The target was a STAS/SEC14 domain-containing protein from Alphaproteobacteria.

Target sequence: MPMRWTISHDERLVLATAEGPLGLLEIEAYFDALIVAGAQPYAKLFDGRSMDVRLTDDDVMAVGARMSAYVKDQQWTGGPAAFVVTTRANREFVKRFINLTASPRQAKIFQTLDEARAWLDEQKS

Starting nanobody (VHH), numbered sequentially along its chain: QLQLVESGGGLVQAGGSMRLSCAASRNVPIDSWGWHRQAPGKQRELVAKINDDSPGYADSVKGRFTISRDNTKNTVYLQMNSLKVEDTAVYYCAAVLAEDSSLYWGQGTQVTVSS

Folding the sequences together gives this model.
Amino acid sequence: MPMRWTISHDERLVLATAEGPLGLLEIEAYFDALIVAGAQPYAKLFDGRSMDVRLTDDDVMAVGARMSAYVKDQQWTGGPAAFVVTTRANREFVKRFINLTASPRQAKIFQTLDEARAWLDEQKS
Amino acid sequence: QLQLVESGGGLVQAGGSMRLSCAASRNVPIDSWGWHRQAPGKQRELVAKINDDSPGYADSVKGRFTISRDNTKNTVYLQMNSLKVEDTAVYYCAAVLAEDSSLYWGQGTQVTVSS
């Protein structure tokens, strides 16, 4: 499985890891799981250090439109999202993804899990 | 390995009612259930969800649809009232497992609302 996640209602935290090829189906499955579980407002730690993004520009636009429609229709505010990525290609992809999802204030890119966790802890206050 | 089996779909006249059911093939704890639908030529959309007995609905179905669950039967239901032609779609159930948060989908059941 190129993408795995765990949802903790007690901690209001989602931990996600992407390894290997990551396409539209994997991202949609992750998004659908969060929606079904009601975890959109939770803090999210996304470990993408080993991901190989296989999304087209059209795929990114479709994900962005779908996320925007859910926020509007369900009147949800997303929680803080920390992305851990180390390669230049993955950093550029995540920057583009954040910009297209219309929630850049609560999303940040890190090179290490420790920095990402520290930032997420600061967002709790 | 986990299978979700929908039932209850079919043909109904506008203004009518229909109840969908979805049962998990194994007795495992389910964190959350969802019903989604996909009309021809459109993206799949969330219709209703339920987690910890707290339901949520898409705006297009609020007041007309009711989601409920029976944990003893590992089954989720969707009661659909005041049906409109626009409700015509394949309806899919979804489940997020309590143990590992994995997502499972049913095969889908057709609902057709005729005017």

The structures were modeled, and every effect on binding is a prediction drawn from them rather than a measurement.

## Variant 1: S32A

The CDR1 replacement S32A was favored by the calculation over the starting design. Serine had rested against V36 and A37 in a target helix, and alanine kept both contacts. Since these target residues are nonpolar, removing the hydroxyl probably gave a better chemical match without adding bulk. S32A was carried forward.

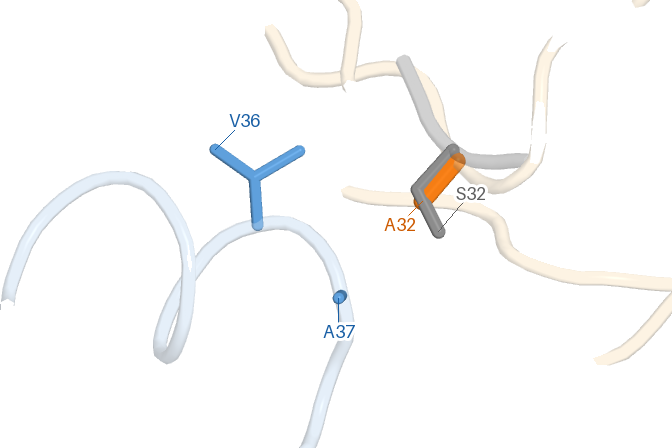
S32A beside target V36 and A37, with the old side chain in gray, the new one in orange and the target's residues in blue. Each close-up shows one of several predicted models, with close polar atoms joined by dashes; a bond that most other predictions lack is treated as absent in the text.

## Variant 2: A32N

At the same position, A32N had a strongly negative predicted effect relative to the best design so far. Alanine had fitted against target V36 and A37, whereas the asparagine variant could not be placed reliably on the target. A larger, polar amide was probably a poor fit for this nonpolar spot, and A32 stayed.

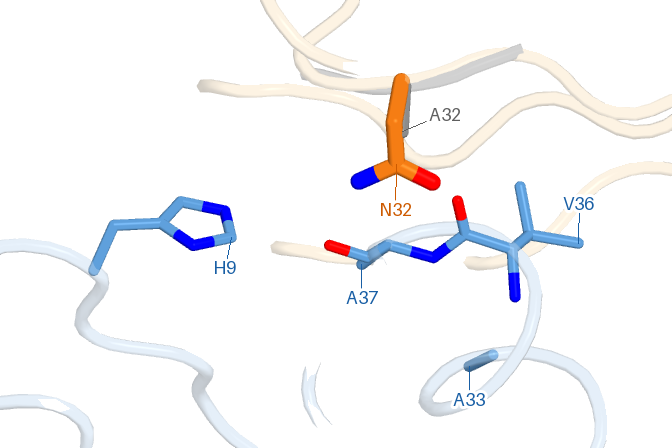
A32N superimposed on the earlier design's pose, with target H9, A33, V36 and A37.

## Variant 3: N51D

The calculation strongly disfavored N51D in CDR2, and it was dropped. N51 had made a hydrogen bond to the backbone of target A37; with aspartate, no dependable complex emerged. Aspartate has nearly the same shape as asparagine but is negatively charged and normally cannot donate a hydrogen bond, either of which could be costly near a backbone carbonyl.

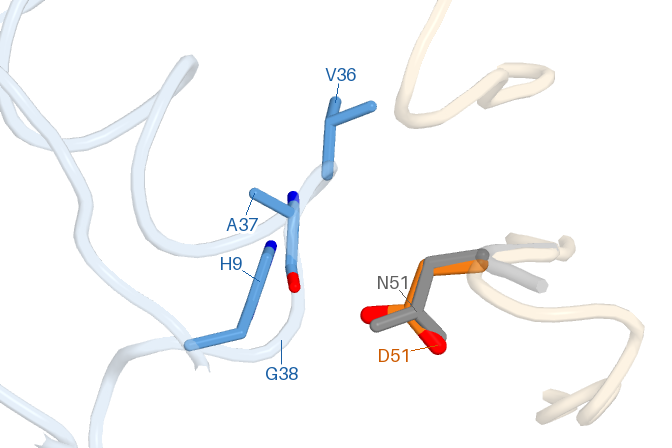
N51D overlaid on the earlier design's pose, near target H9, V36, A37 and G38.

## Variant 4: A94P

For A94P, at the base of CDR3, the predicted effect was negative. Alanine had only grazed target V36. Proline made fuller contact with it, but binder L103 lost its contact with target A29. The ring's backbone constraint may have disturbed the loop enough to outweigh the local gain, and A94 was retained.

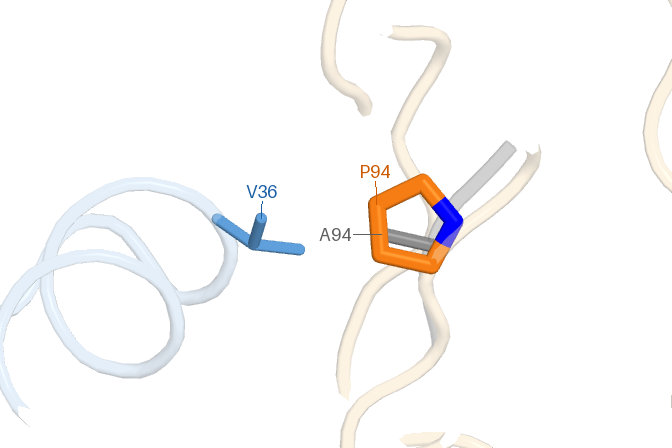
A94P next to target V36.

## Variant 5: A98I

A98I in CDR3 left the prediction essentially unchanged and was not adopted. Neither alanine nor isoleucine made lasting contact with the target, so the added hydrophobic surface apparently had nothing to settle against.

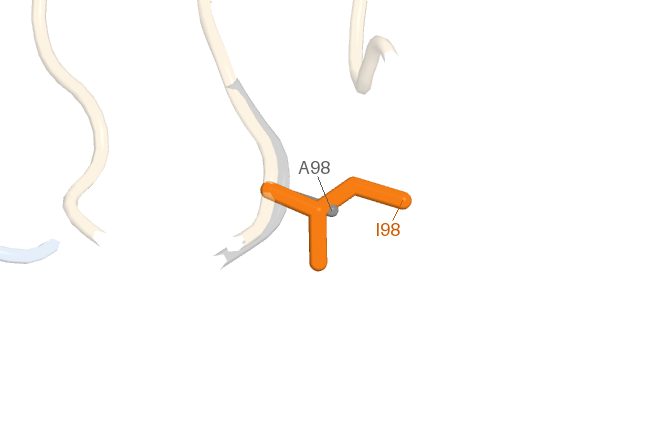
A98I, with no target residue near enough to be drawn.

## Variant 6: N51I

The predicted effect of N51I in CDR2 was strongly negative. Asparagine's hydrogen bond to the backbone of target A37 was one that an isoleucine side chain could not make, and the variant had no reliable binding mode. A branched hydrocarbon seemed ill suited to this polar role, so the replacement was set aside.

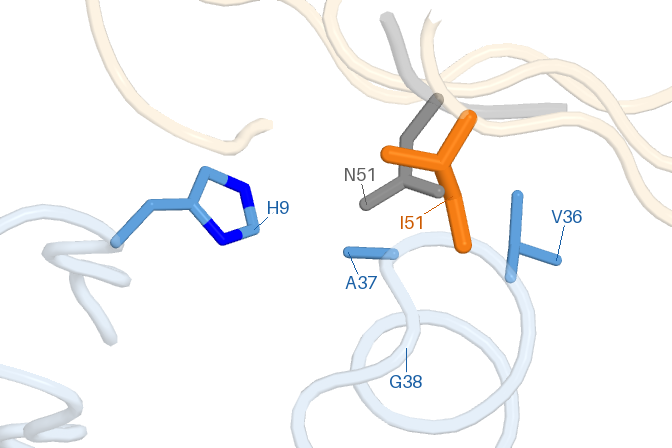
N51I with target H9, V36, A37 and G38.

## Variant 7: N51R

N51R was favored by the calculation and joined S32A in the best design so far. Arginine gave up the hydrogen bond to the target A37 backbone and instead lay against H9, in a target loop. Its length and flexibility probably let it reach the histidine, whose ring can be a good partner for a flat guanidinium group. The original hydrogen bond was thus dispensable when this contact took its place.

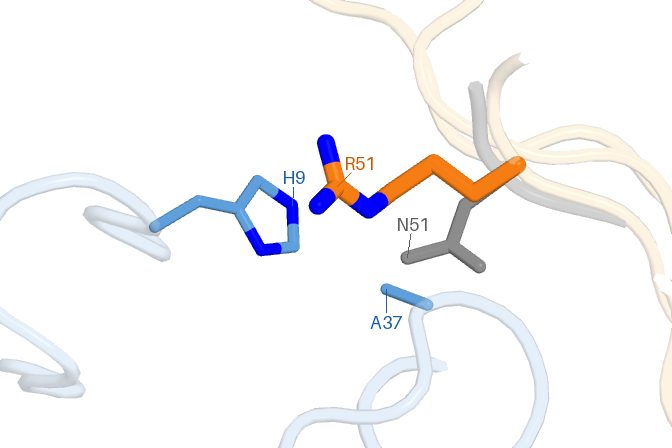
N51R with target H9 and A37.

## Variant 8: V96N

In CDR3, V96N was strongly disfavored by the calculation. Valine had contacted A33 and V36 on the target helix. Asparagine kept only V36 of that pair and added a hydrogen bond to the target A37 backbone. Elsewhere, binder L103 traded target A29 for V36, binder A32 lost target A37, and binder Y57 lost a backbone hydrogen bond to target Q74. The new hydrogen bond apparently could not repay the disruption of a nonpolar patch, and V96 was kept.

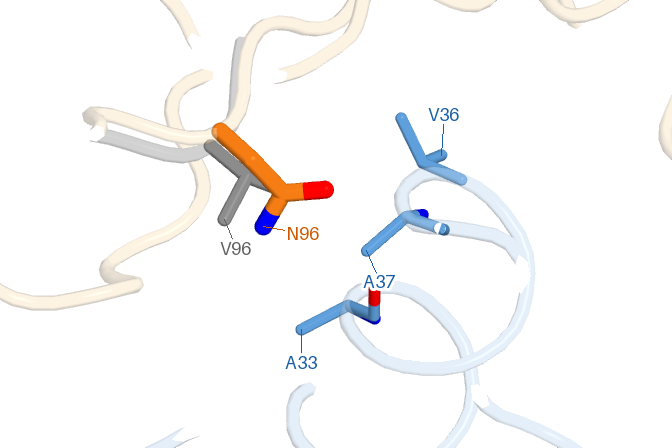
V96N beside target A33, V36 and A37.

## Variant 9: D31N

D31N in CDR1 had a large negative predicted effect and was not kept. Aspartate had formed a hydrogen bond with target H9, while the asparagine variant yielded no trustworthy arrangement of the two proteins. Because the side chains are so close in size, the result suggested that the charged carboxylate mattered, perhaps as a stronger hydrogen bond acceptor for the histidine.

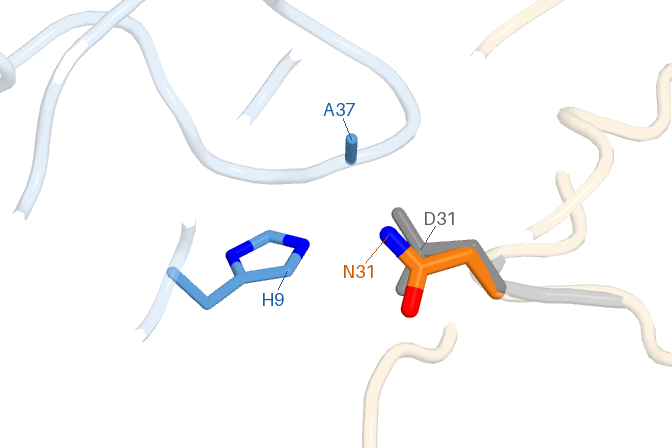
D31N laid over the earlier design's pose, with target H9 and A37.

## Variant 10: R51F

The calculation strongly disfavored R51F in CDR2. Arginine had leaned on target H9, but with phenylalanine the binder's placement became uncertain. Although an aromatic ring can in principle stack with histidine, it lacks the hydrogen bond donors that arginine and asparagine share, which may explain why both fared better here. R51 remained.

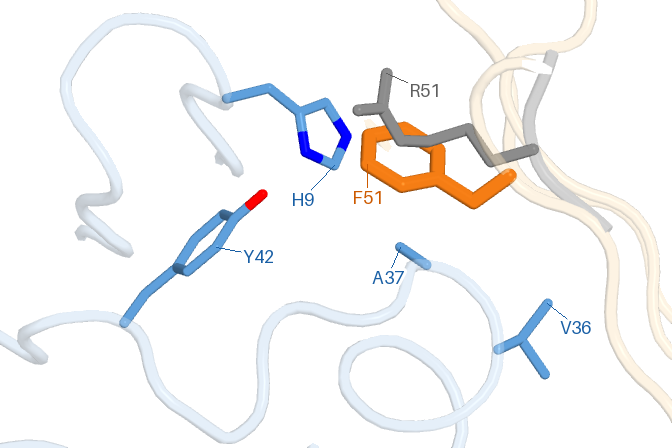
R51F superimposed on the earlier design's pose, among target H9, V36, A37 and Y42.

## Variant 11: A32W

With A32W in CDR1, the predicted effect was strongly negative. Alanine's contacts with target V36 and A37 gave way to a complex too uncertain to interpret. Together with the serine and asparagine results, this suggested a tight space against the helix with room only for a small side chain. Alanine was retained.

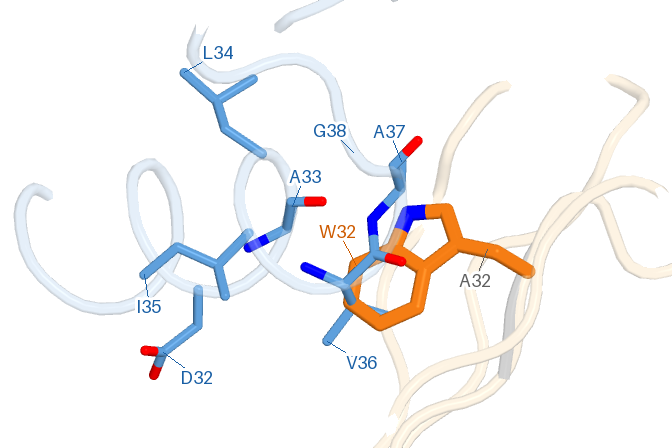
A32W overlaid on the earlier design's pose, along target residues D32 through G38.

## Variant 12: D100N

The CDR3 replacement D100N was about neutral in the calculation and was not carried forward. Both side chains merely brushed target W5. Binder L46 lost its contact with target Y70, and binder Y57 and D59 lost backbone hydrogen bonds to target Q74 and D73, respectively. The unchanged outcome suggested that neither these contacts nor the charge at position 100 contributed much.

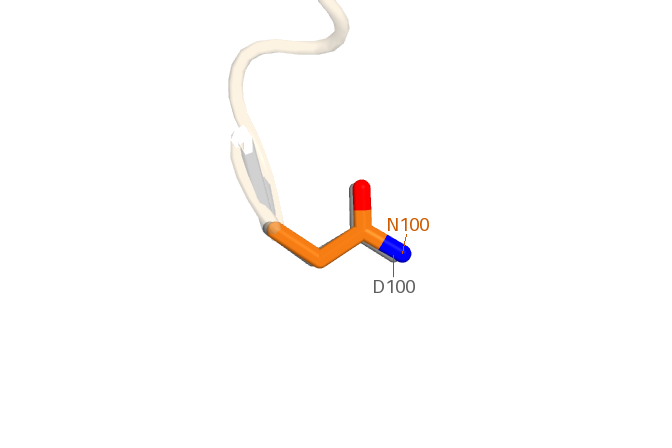
D100N, with no target residue close enough to be shown.

## Variant 13: K49V

K49V in CDR2 was strongly disfavored by the calculation. Lysine had both contacted target V36 and hydrogen bonded to the backbone of target I35. Valine preserved only the V36 contact, the binder shifted on the target, and binder D59 lost its backbone hydrogen bond to target D73. Lysine's long reach and terminal amine probably helped fix the binder's orientation, and K49 stayed.

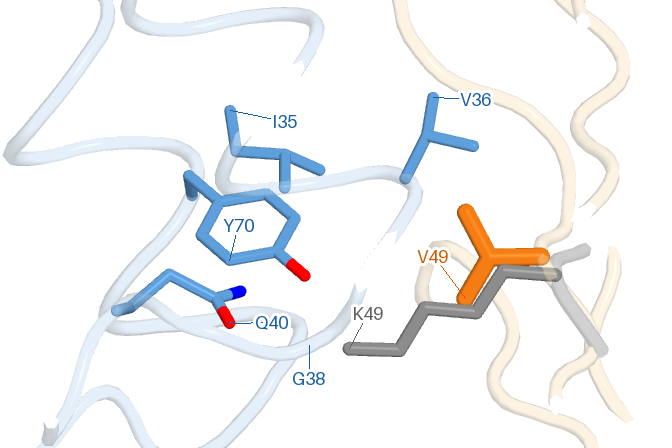
K49V with target I35, V36, G38, Q40 and Y70.

## Variant 14: D100L

The predicted effect of D100L in CDR3 was negative, so D100 was kept. Leucine, like aspartate, made only glancing contact with target W5, but the neighboring binder residue S101 lost its packing against target T6 and I7. Since asparagine had been tolerated, a polar residue here may have helped the loop sit properly along the target strand.

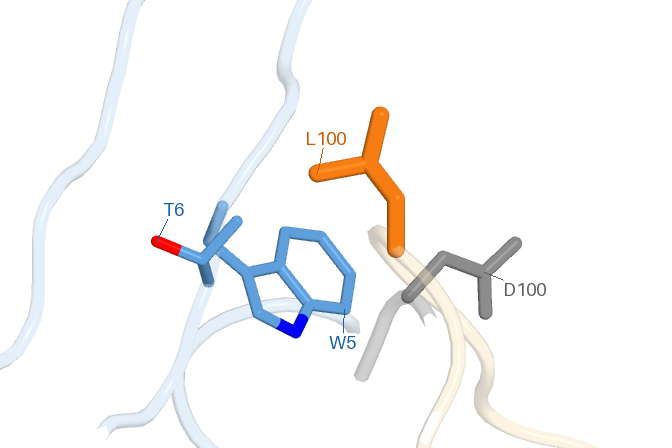
D100L near target W5 and T6.

## Variant 15: S102R

S102R in CDR3 had a positive predicted effect and was added to S32A and N51R in the best design so far. Serine had made no persistent contact with the target. Arginine lay against target M1 and W5 and hydrogen bonded to the backbone of target M3, combining a long packing surface with polar bonding.

Binder L103 also gained contact with target V36. In the binder framework, L46 lost target I35, and R44 lost both its salt bridge to target D32 and its proximity to the like-charged target R66. The new hold on the target's N-terminal segment probably outweighed the attractive contacts given up.

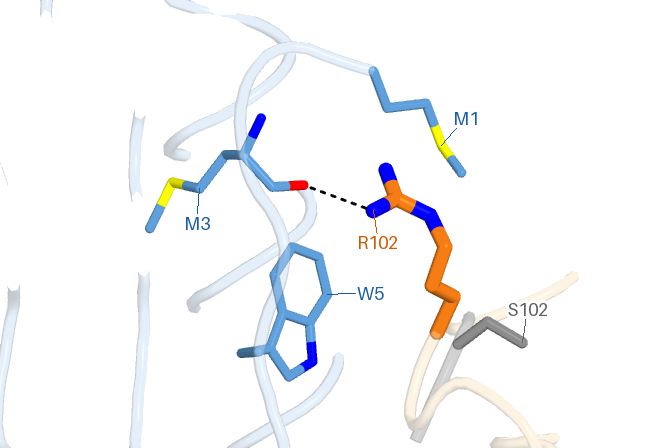
S102R with target M1, M3 and W5.

## Variant 16: D31N

Made this time with R102 present, D31N was again strongly disfavored by the calculation and discarded. Aspartate had both packed against and hydrogen bonded to target H9, whereas the variant could not be positioned with confidence. The added CDR3 contacts evidently did not make up for losing the carboxylate in CDR1.

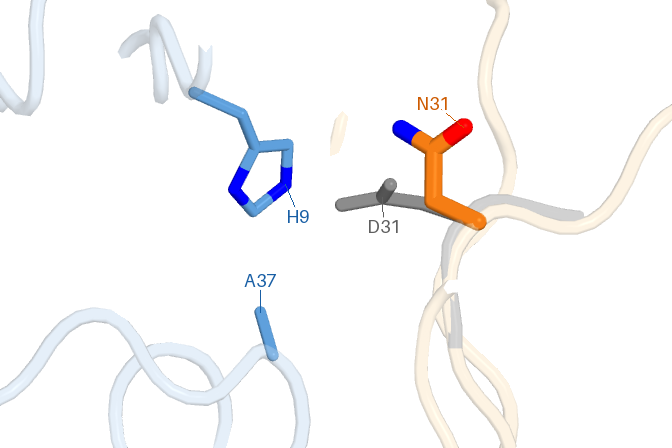
D31N superimposed on the earlier design's pose, beside target H9 and A37.

## Variant 17: D31F

For D31F, the predicted effect was large and negative. Phenylalanine lost aspartate's hydrogen bond and packing with target H9 and found no stable contact of its own. Binder R51 gained a hydrogen bond to target Y42, and binder V96 gained contact with target A37, but these did not compensate. This again pointed to a specific pairing of carboxylate and histidine, and D31 stayed.

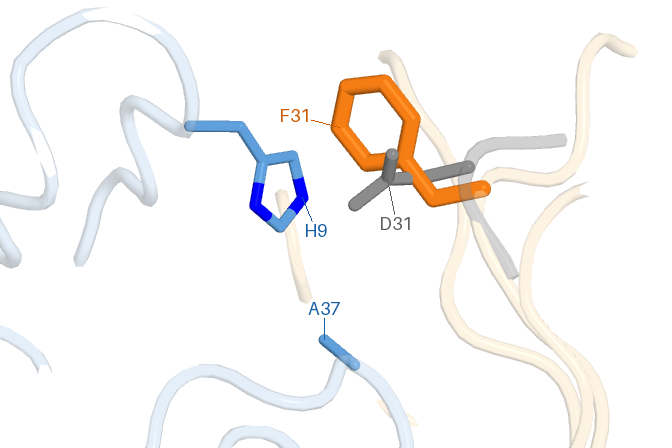
D31F with target H9 and A37.

## Variant 18: R102L

The calculation disfavored R102L in CDR3. Leucine still touched target W5, but lost the contact with target M1 and the hydrogen bond to the target M3 backbone, while binder W105 gained contact with target D32. Hydrophobic contact with the tryptophan seemed to supply only part of what the longer, polar arginine offered, and R102 was retained.

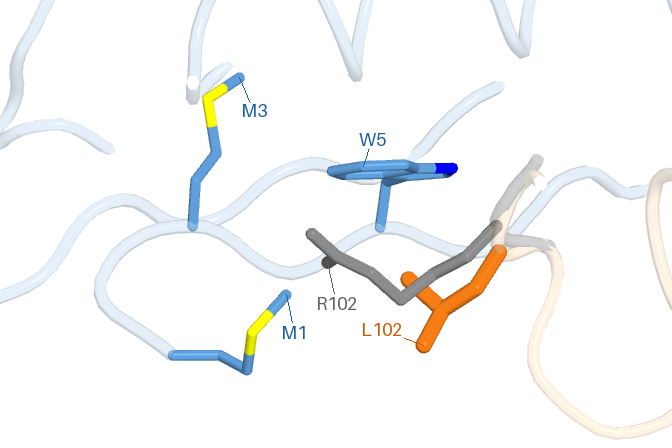
R102L beside target M1, M3 and W5.

## Variant 19: K49E

The charge reversal K49E in CDR2 had a strongly negative predicted effect and was not adopted. Lysine had engaged the target I35 backbone and V36; with glutamate, the model gave no dependable placement. Like valine, glutamate offers no side-chain donor for a backbone carbonyl, and its negative charge may have added repulsion.

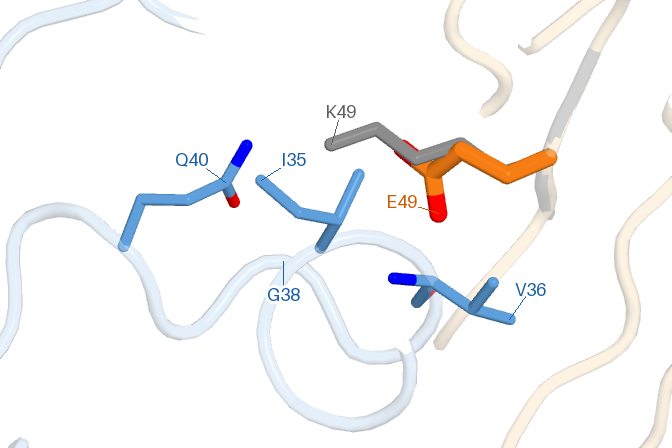
K49E laid over the earlier design's pose, with target I35, V36, G38 and Q40.

## The best design overall

The best design combined S32A, N51R and S102R. It was strongly favored by the calculation over the starting design, and its interface was modeled with confidence.

Its sequence: QLQLVESGGGLVQAGGSMRLSCAASRNVPIDAWGWHRQAPGKQRELVAKIRDDSPGYADSVKGRFTISRDNTKNTVYLQMNSLKVEDTAVYYCAAVLAEDSRLYWGQGTQVTVSS

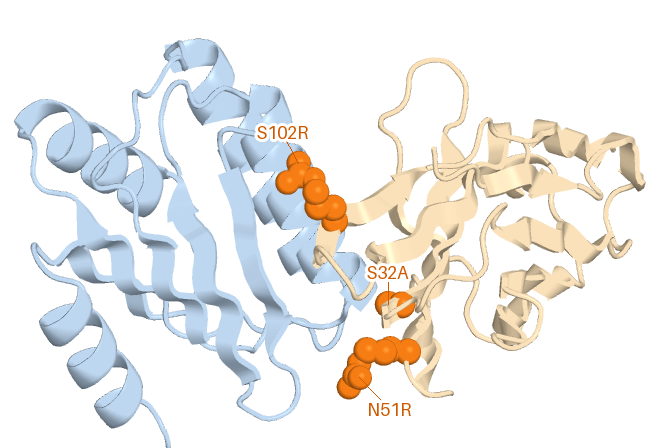
The whole final complex, with the target in pale blue, the binder in pale orange and the side chains that differ from the start as orange spheres.

## What this target wants from a binder

Against the target helix around A33, V36 and A37, the predictions favored nonpolar side chains of fitting size: a small alanine at binder position 32 and valine at 96, with L103 covering target D32, A33 and V36. They also favored lysine at binder position 49, which lay against target V36 and hydrogen bonded to the I35 backbone. At target H9, the preferred binder residues were aspartate at 31 and arginine at 51.

Along the target's N-terminal strand, the predictions favored arginine at binder position 102, reaching target M1, M3 and W5. Binder S101 formed hydrogen bonds with target W5 and I7, although neither it nor binder L103 was varied. Binder position 98 tolerated isoleucine and position 100 tolerated asparagine, both without predicted gain.

The predictions weighed most heavily against enlarging binder position 32 to asparagine or tryptophan, removing the carboxylate at 31 or the amine at 49, placing an acidic or hydrophobic residue at 51, and putting a polar amide at 96. Proline at 94 and leucine at 100 or 102 were also disfavored, though less severely.